The target is acylphosphatase from Kurthia.

Target sequence: MGRLSKWRDDYIVWHANRAQLPPYFEGEHCTQKIRFSGRVQNVGFRLELATLAKRLPLTGTVYNLENGDVEAILQGPSTAIHYVIAHMHQLKRAKVKKITSYELSPIAATKFDITPS

Starting minibinder sequence: MSKLEKELEELRSFLKAFQKALKKASKDKYNLVILYFILFLKQHFGKDSKSSKKHFEYDSDNPEKNYRQFLRLRKEFYKALLKKAKEAKKRQ

In silico complex, binder last:
Amino acid sequence: MGRLSKWRDDYIVWHANRAQLPPYFEGEHCTQKIRFSGRVQNVGFRLELATLAKRLPLTGTVYNLENGDVEAILQGPSTAIHYVIAHMHQLKRAKVKKITSYELSPIAATKFDITPS
Amino acid sequence: MSKLEKELEELRSFLKAFQKALKKASKDKYNLVILYFILFLKQHFGKDSKSSKKHFEYDSDNPEKNYRQFLRLRKEFYKALLKKAKEAKKRQ
Repeated sequence: MGRLSKWRDDYIVWHANRAQLPPYFEGEHCTQKIRFSGRVQNVGFRLELATLAKRLPLTGTVYNLENGDVEAILQGPSTAIHYVIAHMHQLKRAKVKKITSYELSPIAATKFDITPS
Repeated sequence: MSKLEKELEELRSFLKAFQKALKKASKDKYNLVILYFILFLKQHFGKDSKSSKKHFEYDSDNPEKNYRQFLRLRKEFYKALLKKAKEAKKRQ
């Protein structure tokens, strides 16, 4: 059980690291709270998002909600945030049914972290 | 033609491009096209609008709602750009 979980984590990190990134990111620096609803928990969604976000000029966090949603706070260039949203929407292991986006005031985060549920 | 007038024209053209892309989209891609156009709209035309006006909700089971989200955002961004253009004209 733990061994299978570690193996899946390794695969998810590998998959996220293979994503081809644009050569640069432009746009207004902002902070957005994004909520993903659907089949988004227990499919490596948070790990994929965090691994991708760490390759981008983004700070913030991602966490599970008790209602089955995944929520992320993403801070950085708007083009990088939107790239993450689009990538996660296309993730074949998951089924994203709803996405909500709200802009927030800047946060003090200096890194991107996964928050345990 | 001023930079602001060019941006207003580009935003008008963006709606036409959106409608054209929707007509070409397969049934299973319809909502994805709407999501991408919402994201591109915010990226290119959202800088002059207040943060509270840029929120959106996307629902893969409700394409009419998603279409209305796009139209609401475009209207908001057009209004903000038009206001900016009117203010620039007053300073002449």

All structures and binding effects described here were inferred by computation rather than observed.

The first trial, L32F/S60A, was predicted to make the binder much more potent than the starting design. On the binder's second helix, L32 had touched only target H89, whereas the larger, aromatic F32 reached Q90 too. In a binder loop, A60 gave up serine's side-chain hydrogen bond to target K97 but kept the backbone one. Binder K42 also came to rest against target H82. Broader packing may explain the gain, though neither swap was tested alone. Both were carried forward into the working design.

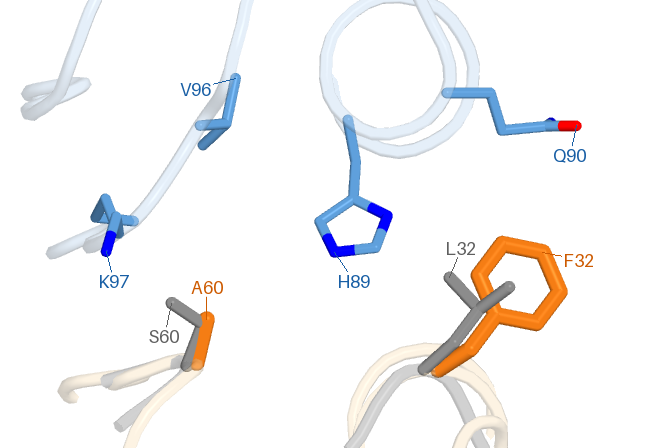
L32F and S60A near target H89, Q90 and K97, with old side chains gray, new ones orange and target residues blue. The close-ups each come from a single predicted structure, whose polar contacts are dashed; only those that persist from model to model count as bonds in the text.

With S51A/F56M/D59R, expected affinity fell sharply, and the variant could not be placed reliably on the target. Binder S51 had only grazed target E103, but on the binder's first strand, F56 had paired its backbone with target S101 and D59 had lain against target K98. Losing the ring may have loosened this strand, or arginine may have been repelled by the lysine.

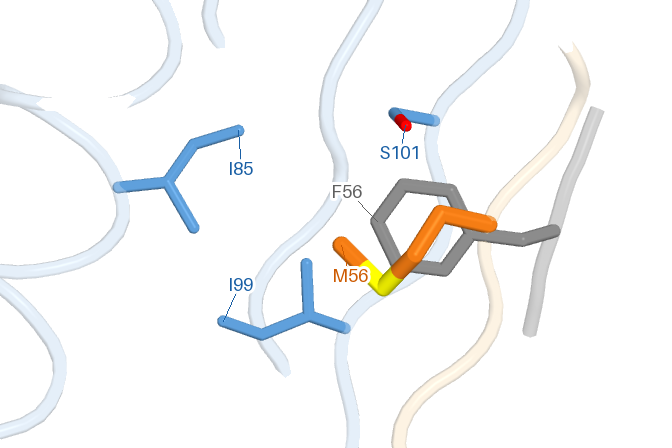
F56M near target I85, I99 and S101.

Modelled binding for L39M/D59E seemed lower than for the working design. On the binder's helix, M39 still touched target H82 and I85 but lacked leucine's backbone hydrogen bond to H82, while E59 stayed against target K98. Binder K42 lost touch with H82, and binder K54 lost its salt bridge to target E28. These longer, more flexible side chains may have held the interface less precisely, so neither was kept.

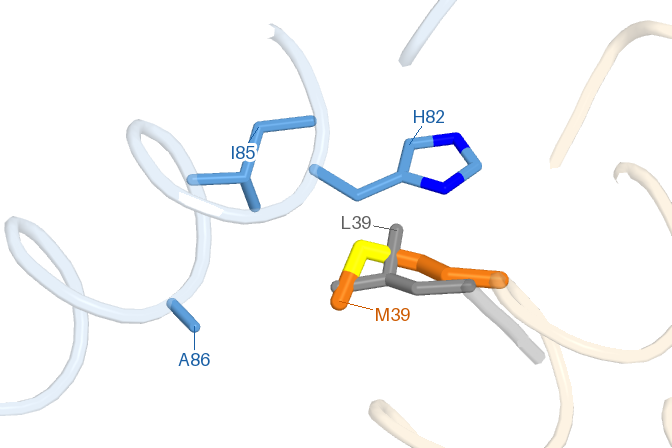
L39M near target H82, I85 and A86.

F32N/L39S/K54N pushed predicted binding far downward, leaving no dependable model of the complex. Small polar residues replaced two hydrophobic ones that had covered the target's helix from H82 to Q90. Asparagine also lacked the charge that had linked binder K54 to target E28 and E103. Any of these losses could have mattered.

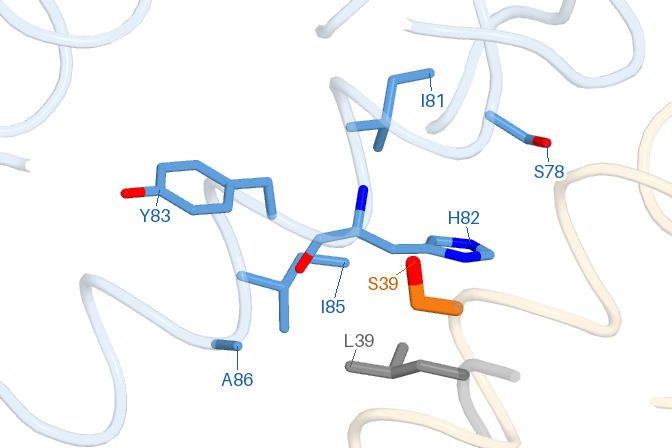
L39S near target H82, I85 and A86, with the variant overlaid on the earlier design's pose.

The Y36A/Y58F variant was computed to engage the target far less strongly than the working design, and its placement was uncertain. Binder Y36 had touched target A86 and hydrogen-bonded to Q90, while binder Y58 had hydrogen-bonded to target H89 and lain against H89 and I99. Alanine removed a whole ring and phenylalanine only a hydroxyl, but their effects could not be separated.

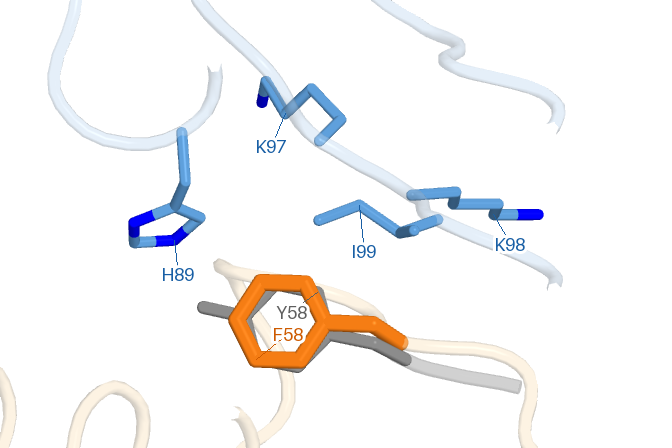
Y58F near target H89 and I99, with the variant overlaid on the earlier design's pose.

K42V/K54N/Y58E was predicted to leave the binder much less potent, with no trustworthy binding position. The short valine probably could not reach target H82 as K42 had, and N54 could not form salt bridges to target E28 and E103. Glutamate put a charge where the Y58 ring had covered hydrophobic target I99, plausibly a costly place to bury one.

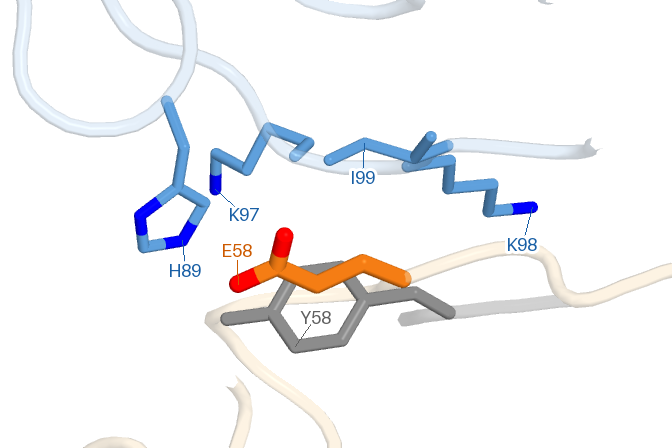
Y58E near target H89 and I99, with the variant overlaid on the earlier design's pose.

When the binder carried L35N/K47N/H55G, its expected affinity dropped steeply and no clear docking emerged. Binder L35 had rested against target H89, and in the binder's loop, H55 had lain against target Y102 while K47 merely brushed target E28. A polar residue in the helix's hydrophobic face, or a flexible glycine just before the strand, could have unsettled the fit.

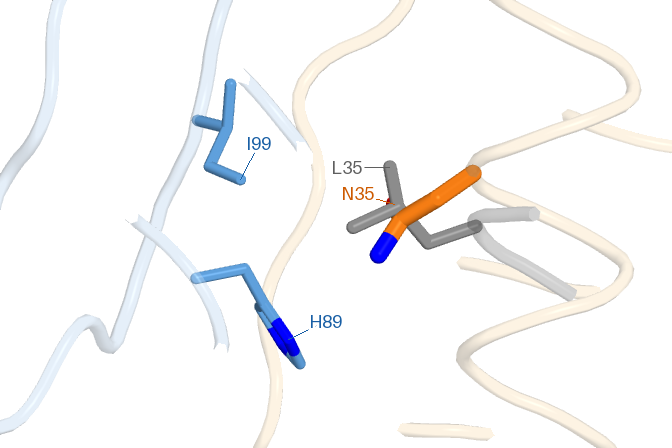
L35N near target H89 and I99, with the variant overlaid on the earlier design's pose.

Predicted binding for F32R/K42T was far below that of the working design, and the complex was poorly defined. Arginine replaced the ring lying against target H89 and Q90 with a flexible, charged chain, and threonine shortened the side chain that had met target H82. Both may have weakened packing along the target's helix.

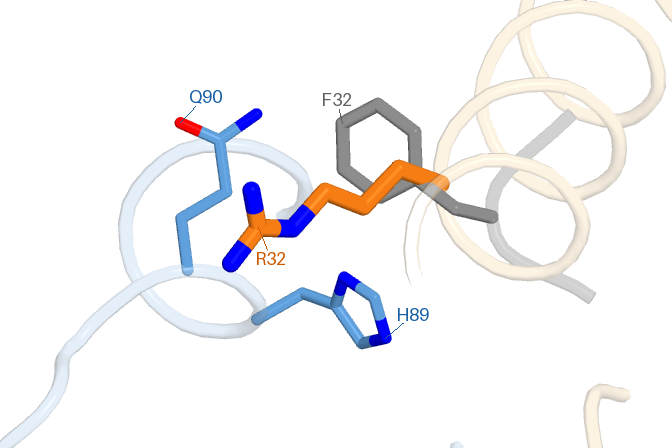
F32R near target H89 and Q90.

Q43T/H55N/E57S pushed modelled binding strongly upward. On the binder's helix, Q43 had touched target T79, whereas T43 hydrogen-bonded to target H82. N55 preserved the contact with target Y102 and added a hydrogen bond to the backbone of E103. S57 only skimmed target I99 and T100, where glutamate had rested against T100. The two new hydrogen bonds offered a plausible explanation, though no swap was isolated. All three joined the working design, in which binder K42 now formed a salt bridge with target E103.

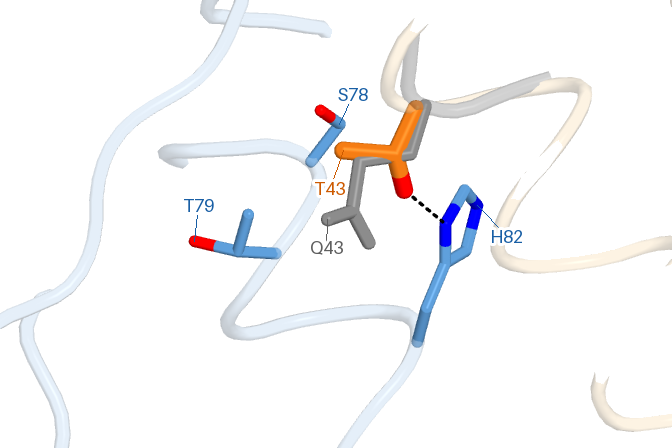
Q43T near target S78, T79 and H82.

The K42H/K54F/F56W variant was predicted to engage the target far more weakly than this new working design. W56 kept the backbone pairing with target S101 and extended to I85 and I99. However, H42 retained target H82 without the salt bridge to E103, and F54 made no lasting contact where lysine had met target E28 and E103. Binder S51 also left E103. The extra hydrophobic contact apparently could not offset the losses around these glutamates.

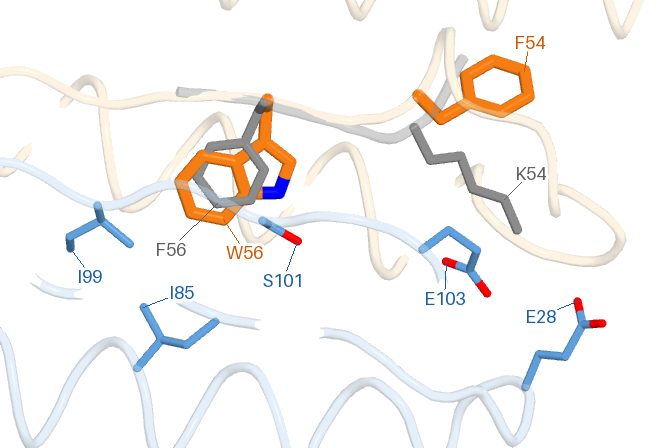
F56W and K54F near target E28, I85, I99, S101 and E103.

Y36L/L39N/K54F made the binder much less potent by prediction, and it had no well-determined position. Binder Y36 no longer had a consistent target contact in the working design, so suspicion fell more on the other swaps. N39 put a polar amide where leucine had met target H82 and I85, and F54 again removed the charge facing target E28.

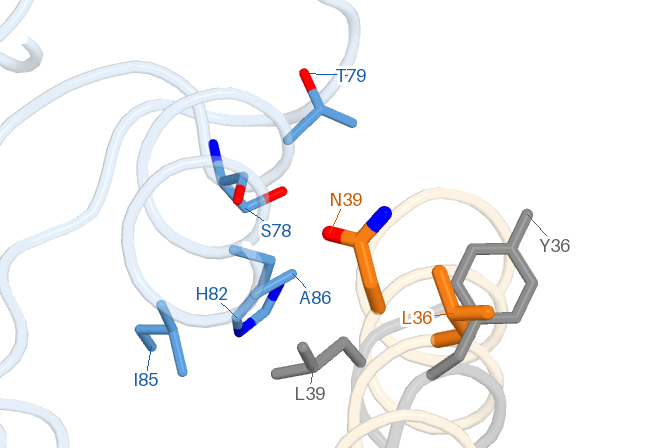
L39N and Y36L near target H82, I85 and A86.

With L39Y/K42N/F56R, computed affinity fell a long way, and the binder could not be docked convincingly. Tyrosine may have been too bulky for leucine's place against target H82 and I85. N42 lacked the charge to pair with target E103, and R56 replaced the ring beside target S101 with a charge close to a hydrophobic patch.

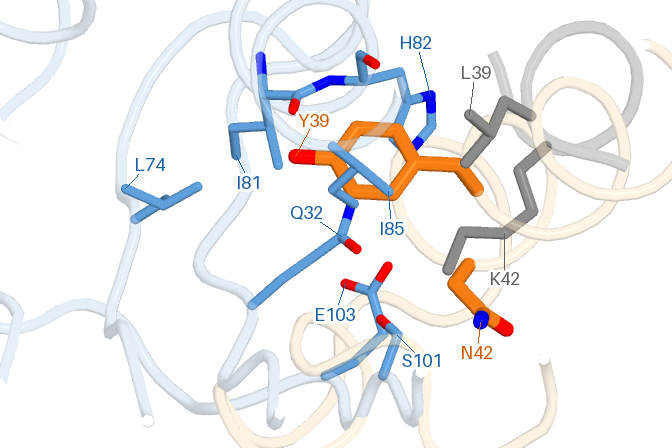
L39Y and K42N near target H82, I85 and E103, with the variant overlaid on the earlier design's pose.

Binding for K42N/N55Y/F56Y seemed, in the model, much weaker than for the working design. Y56 gained a hydrogen bond to target Q32, but N42 lost the salt bridge to target E103, and Y55, though still against target Y102, lost the hydrogen bond to the E103 backbone. Binder S51 and K54 also let go of target E103 and E28, respectively. One new bond probably could not replace this network.

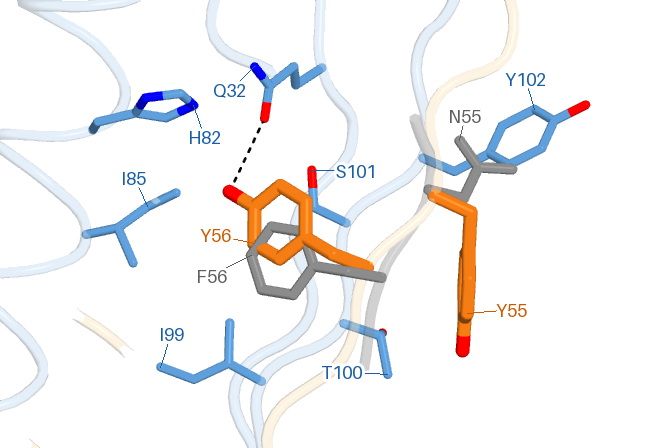
F56Y and N55Y near target Q32, S101 and Y102.

S51D/K54H/Y58D drove predicted binding steeply downward, with no credible arrangement of the two proteins. D51 brought a negative charge to a position touching target E103, and the mostly neutral H54 was a poor substitute for lysine opposite target E28. D58 removed the ring from target H89 and I99. Charge repulsion and lost packing could both have contributed.

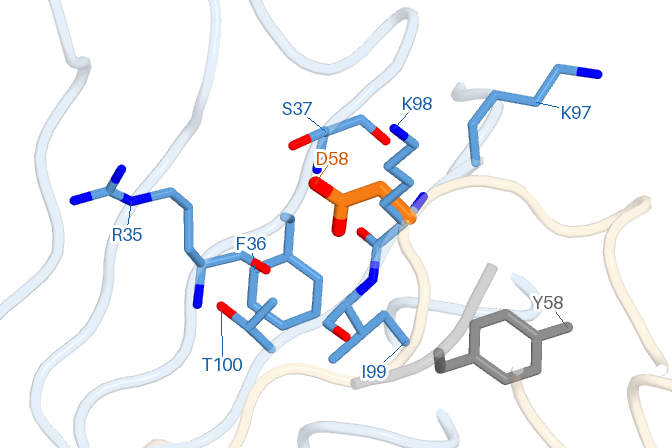
Y58D near target K97, K98 and I99, with the variant overlaid on the earlier design's pose.

The K42H/F56W variant was expected to engage the target about as strongly as the working design, which stayed unchanged. Again H42 lost the salt bridge to target E103 and W56 reached target I85 and I99, effects that may have cancelled. Binder K54 switched its salt bridge from target E28 to E103. This variant differed from the much poorer K42H/K54F/F56W only at position 54, so K54F accounted for that predicted gap, probably by removing the remaining positive partner for the glutamates.

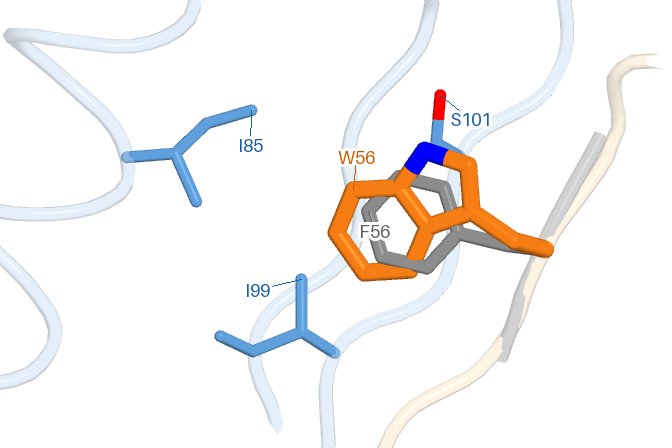
F56W near target I85, I99 and S101.

K42E/N55M was predicted to render the binder far less potent. E42 hardly reached target H82 and reversed the charge that had paired with target E103. M55 traded asparagine's contacts for packing against target Q32, S101 and E103 and a backbone bond to S101. The binder's loop gained other contacts, including a backbone bond from K53 to target E103, but K54 lost its salt bridge to target E28. The new contacts seemed a poor exchange for matched charges.

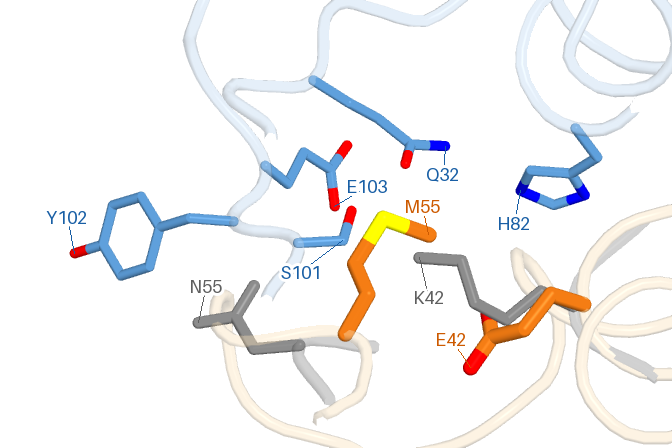
N55M and K42E near target Q32, H82, S101, Y102 and E103.

With K42H/A60L, expected affinity dropped substantially and the binder sat differently on the target. H42 hydrogen-bonded to target H82 but lost E103, as did binder S51, while binder F56 gained target I85. L60 kept alanine's contacts with target K97. Since K42H had been tolerated alongside F56W, the bulkier leucine may have displaced the binder, but the contacts did not settle the cause.

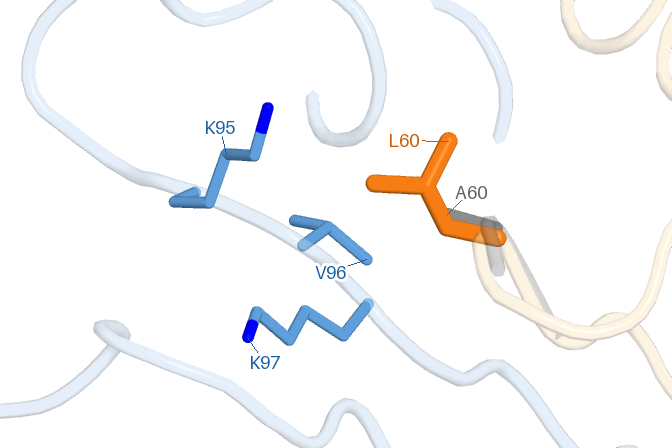
A60L near target K95, V96 and K97.

Predicted binding for T43D/S51N was lower than for the working design. D43 hydrogen-bonded to target S78 as well as H82 and rested against T79 and H82, while N51 lost serine's contact with target E103. Binder K54 gained a backbone bond to E103, and binder F56 reached target I99. Yet the backbone bond from binder L39 to H82 disappeared, along with the salt bridges from binder K42 and K54, and these losses probably outweighed the gains.

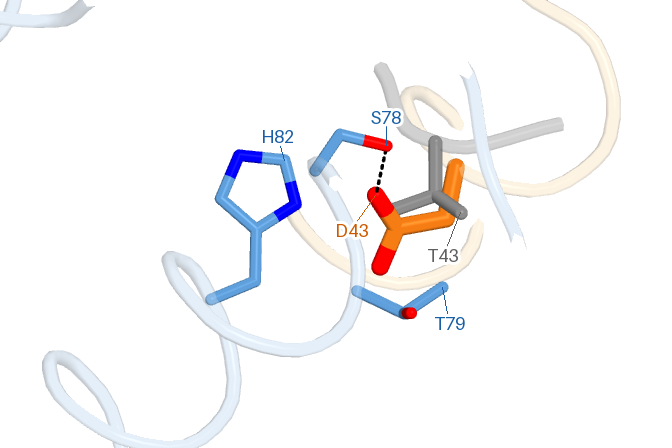
T43D near target S78, T79 and H82.

The best design overall was therefore L32F/Q43T/H55N/E57S/S60A, predicted to bind far better than the start, with a confidently modelled interface.

Final sequence: MSKLEKELEELRSFLKAFQKALKKASKDKYNFVILYFILFLKTHFGKDSKSSKKNFSYDADNPEKNYRQFLRLRKEFYKALLKKAKEAKKRQ

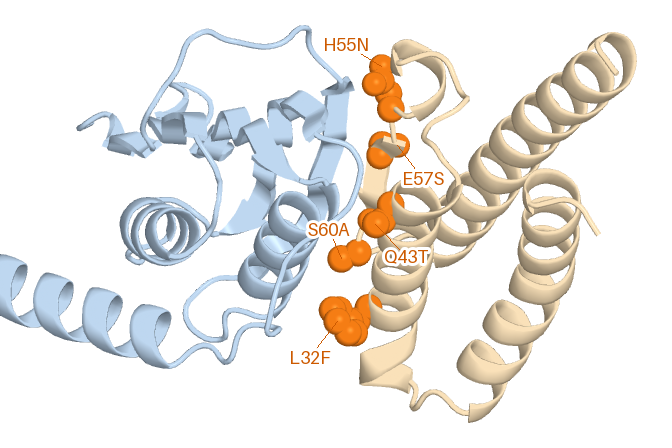
The whole final complex, with the target pale blue, the binder pale orange and side chains that differ from the start as orange spheres.

Since swaps were always tested together, most preferences at single positions remained inferences. Against the target's helix at H82, I85, H89 and Q90, the predictions favored a hydrophobic binder face, with an aromatic ring at 32 and leucines at 35 and 39, plus a small hydrogen-bonding threonine at 43. Along target K97 to S101, they favored backbone pairing through binder positions 56, 58 and 60. This went with phenylalanine or possibly tryptophan at 56, tyrosine at 58 to meet target H89 and I99, and a small alanine at 60, while binder D59 and D61 faced target K98 and K97.

Around target E28 and E103, the predictions favored positive charge, most clearly lysine at binder position 54, supported by lysine at 42, serine at 51 and asparagine at 55 to bond with the E103 backbone. They argued against polar or charged residues at 32, 35 and 39, acids at 42 or 58, and extra contacts bought at the cost of both salt bridges to the target's glutamates.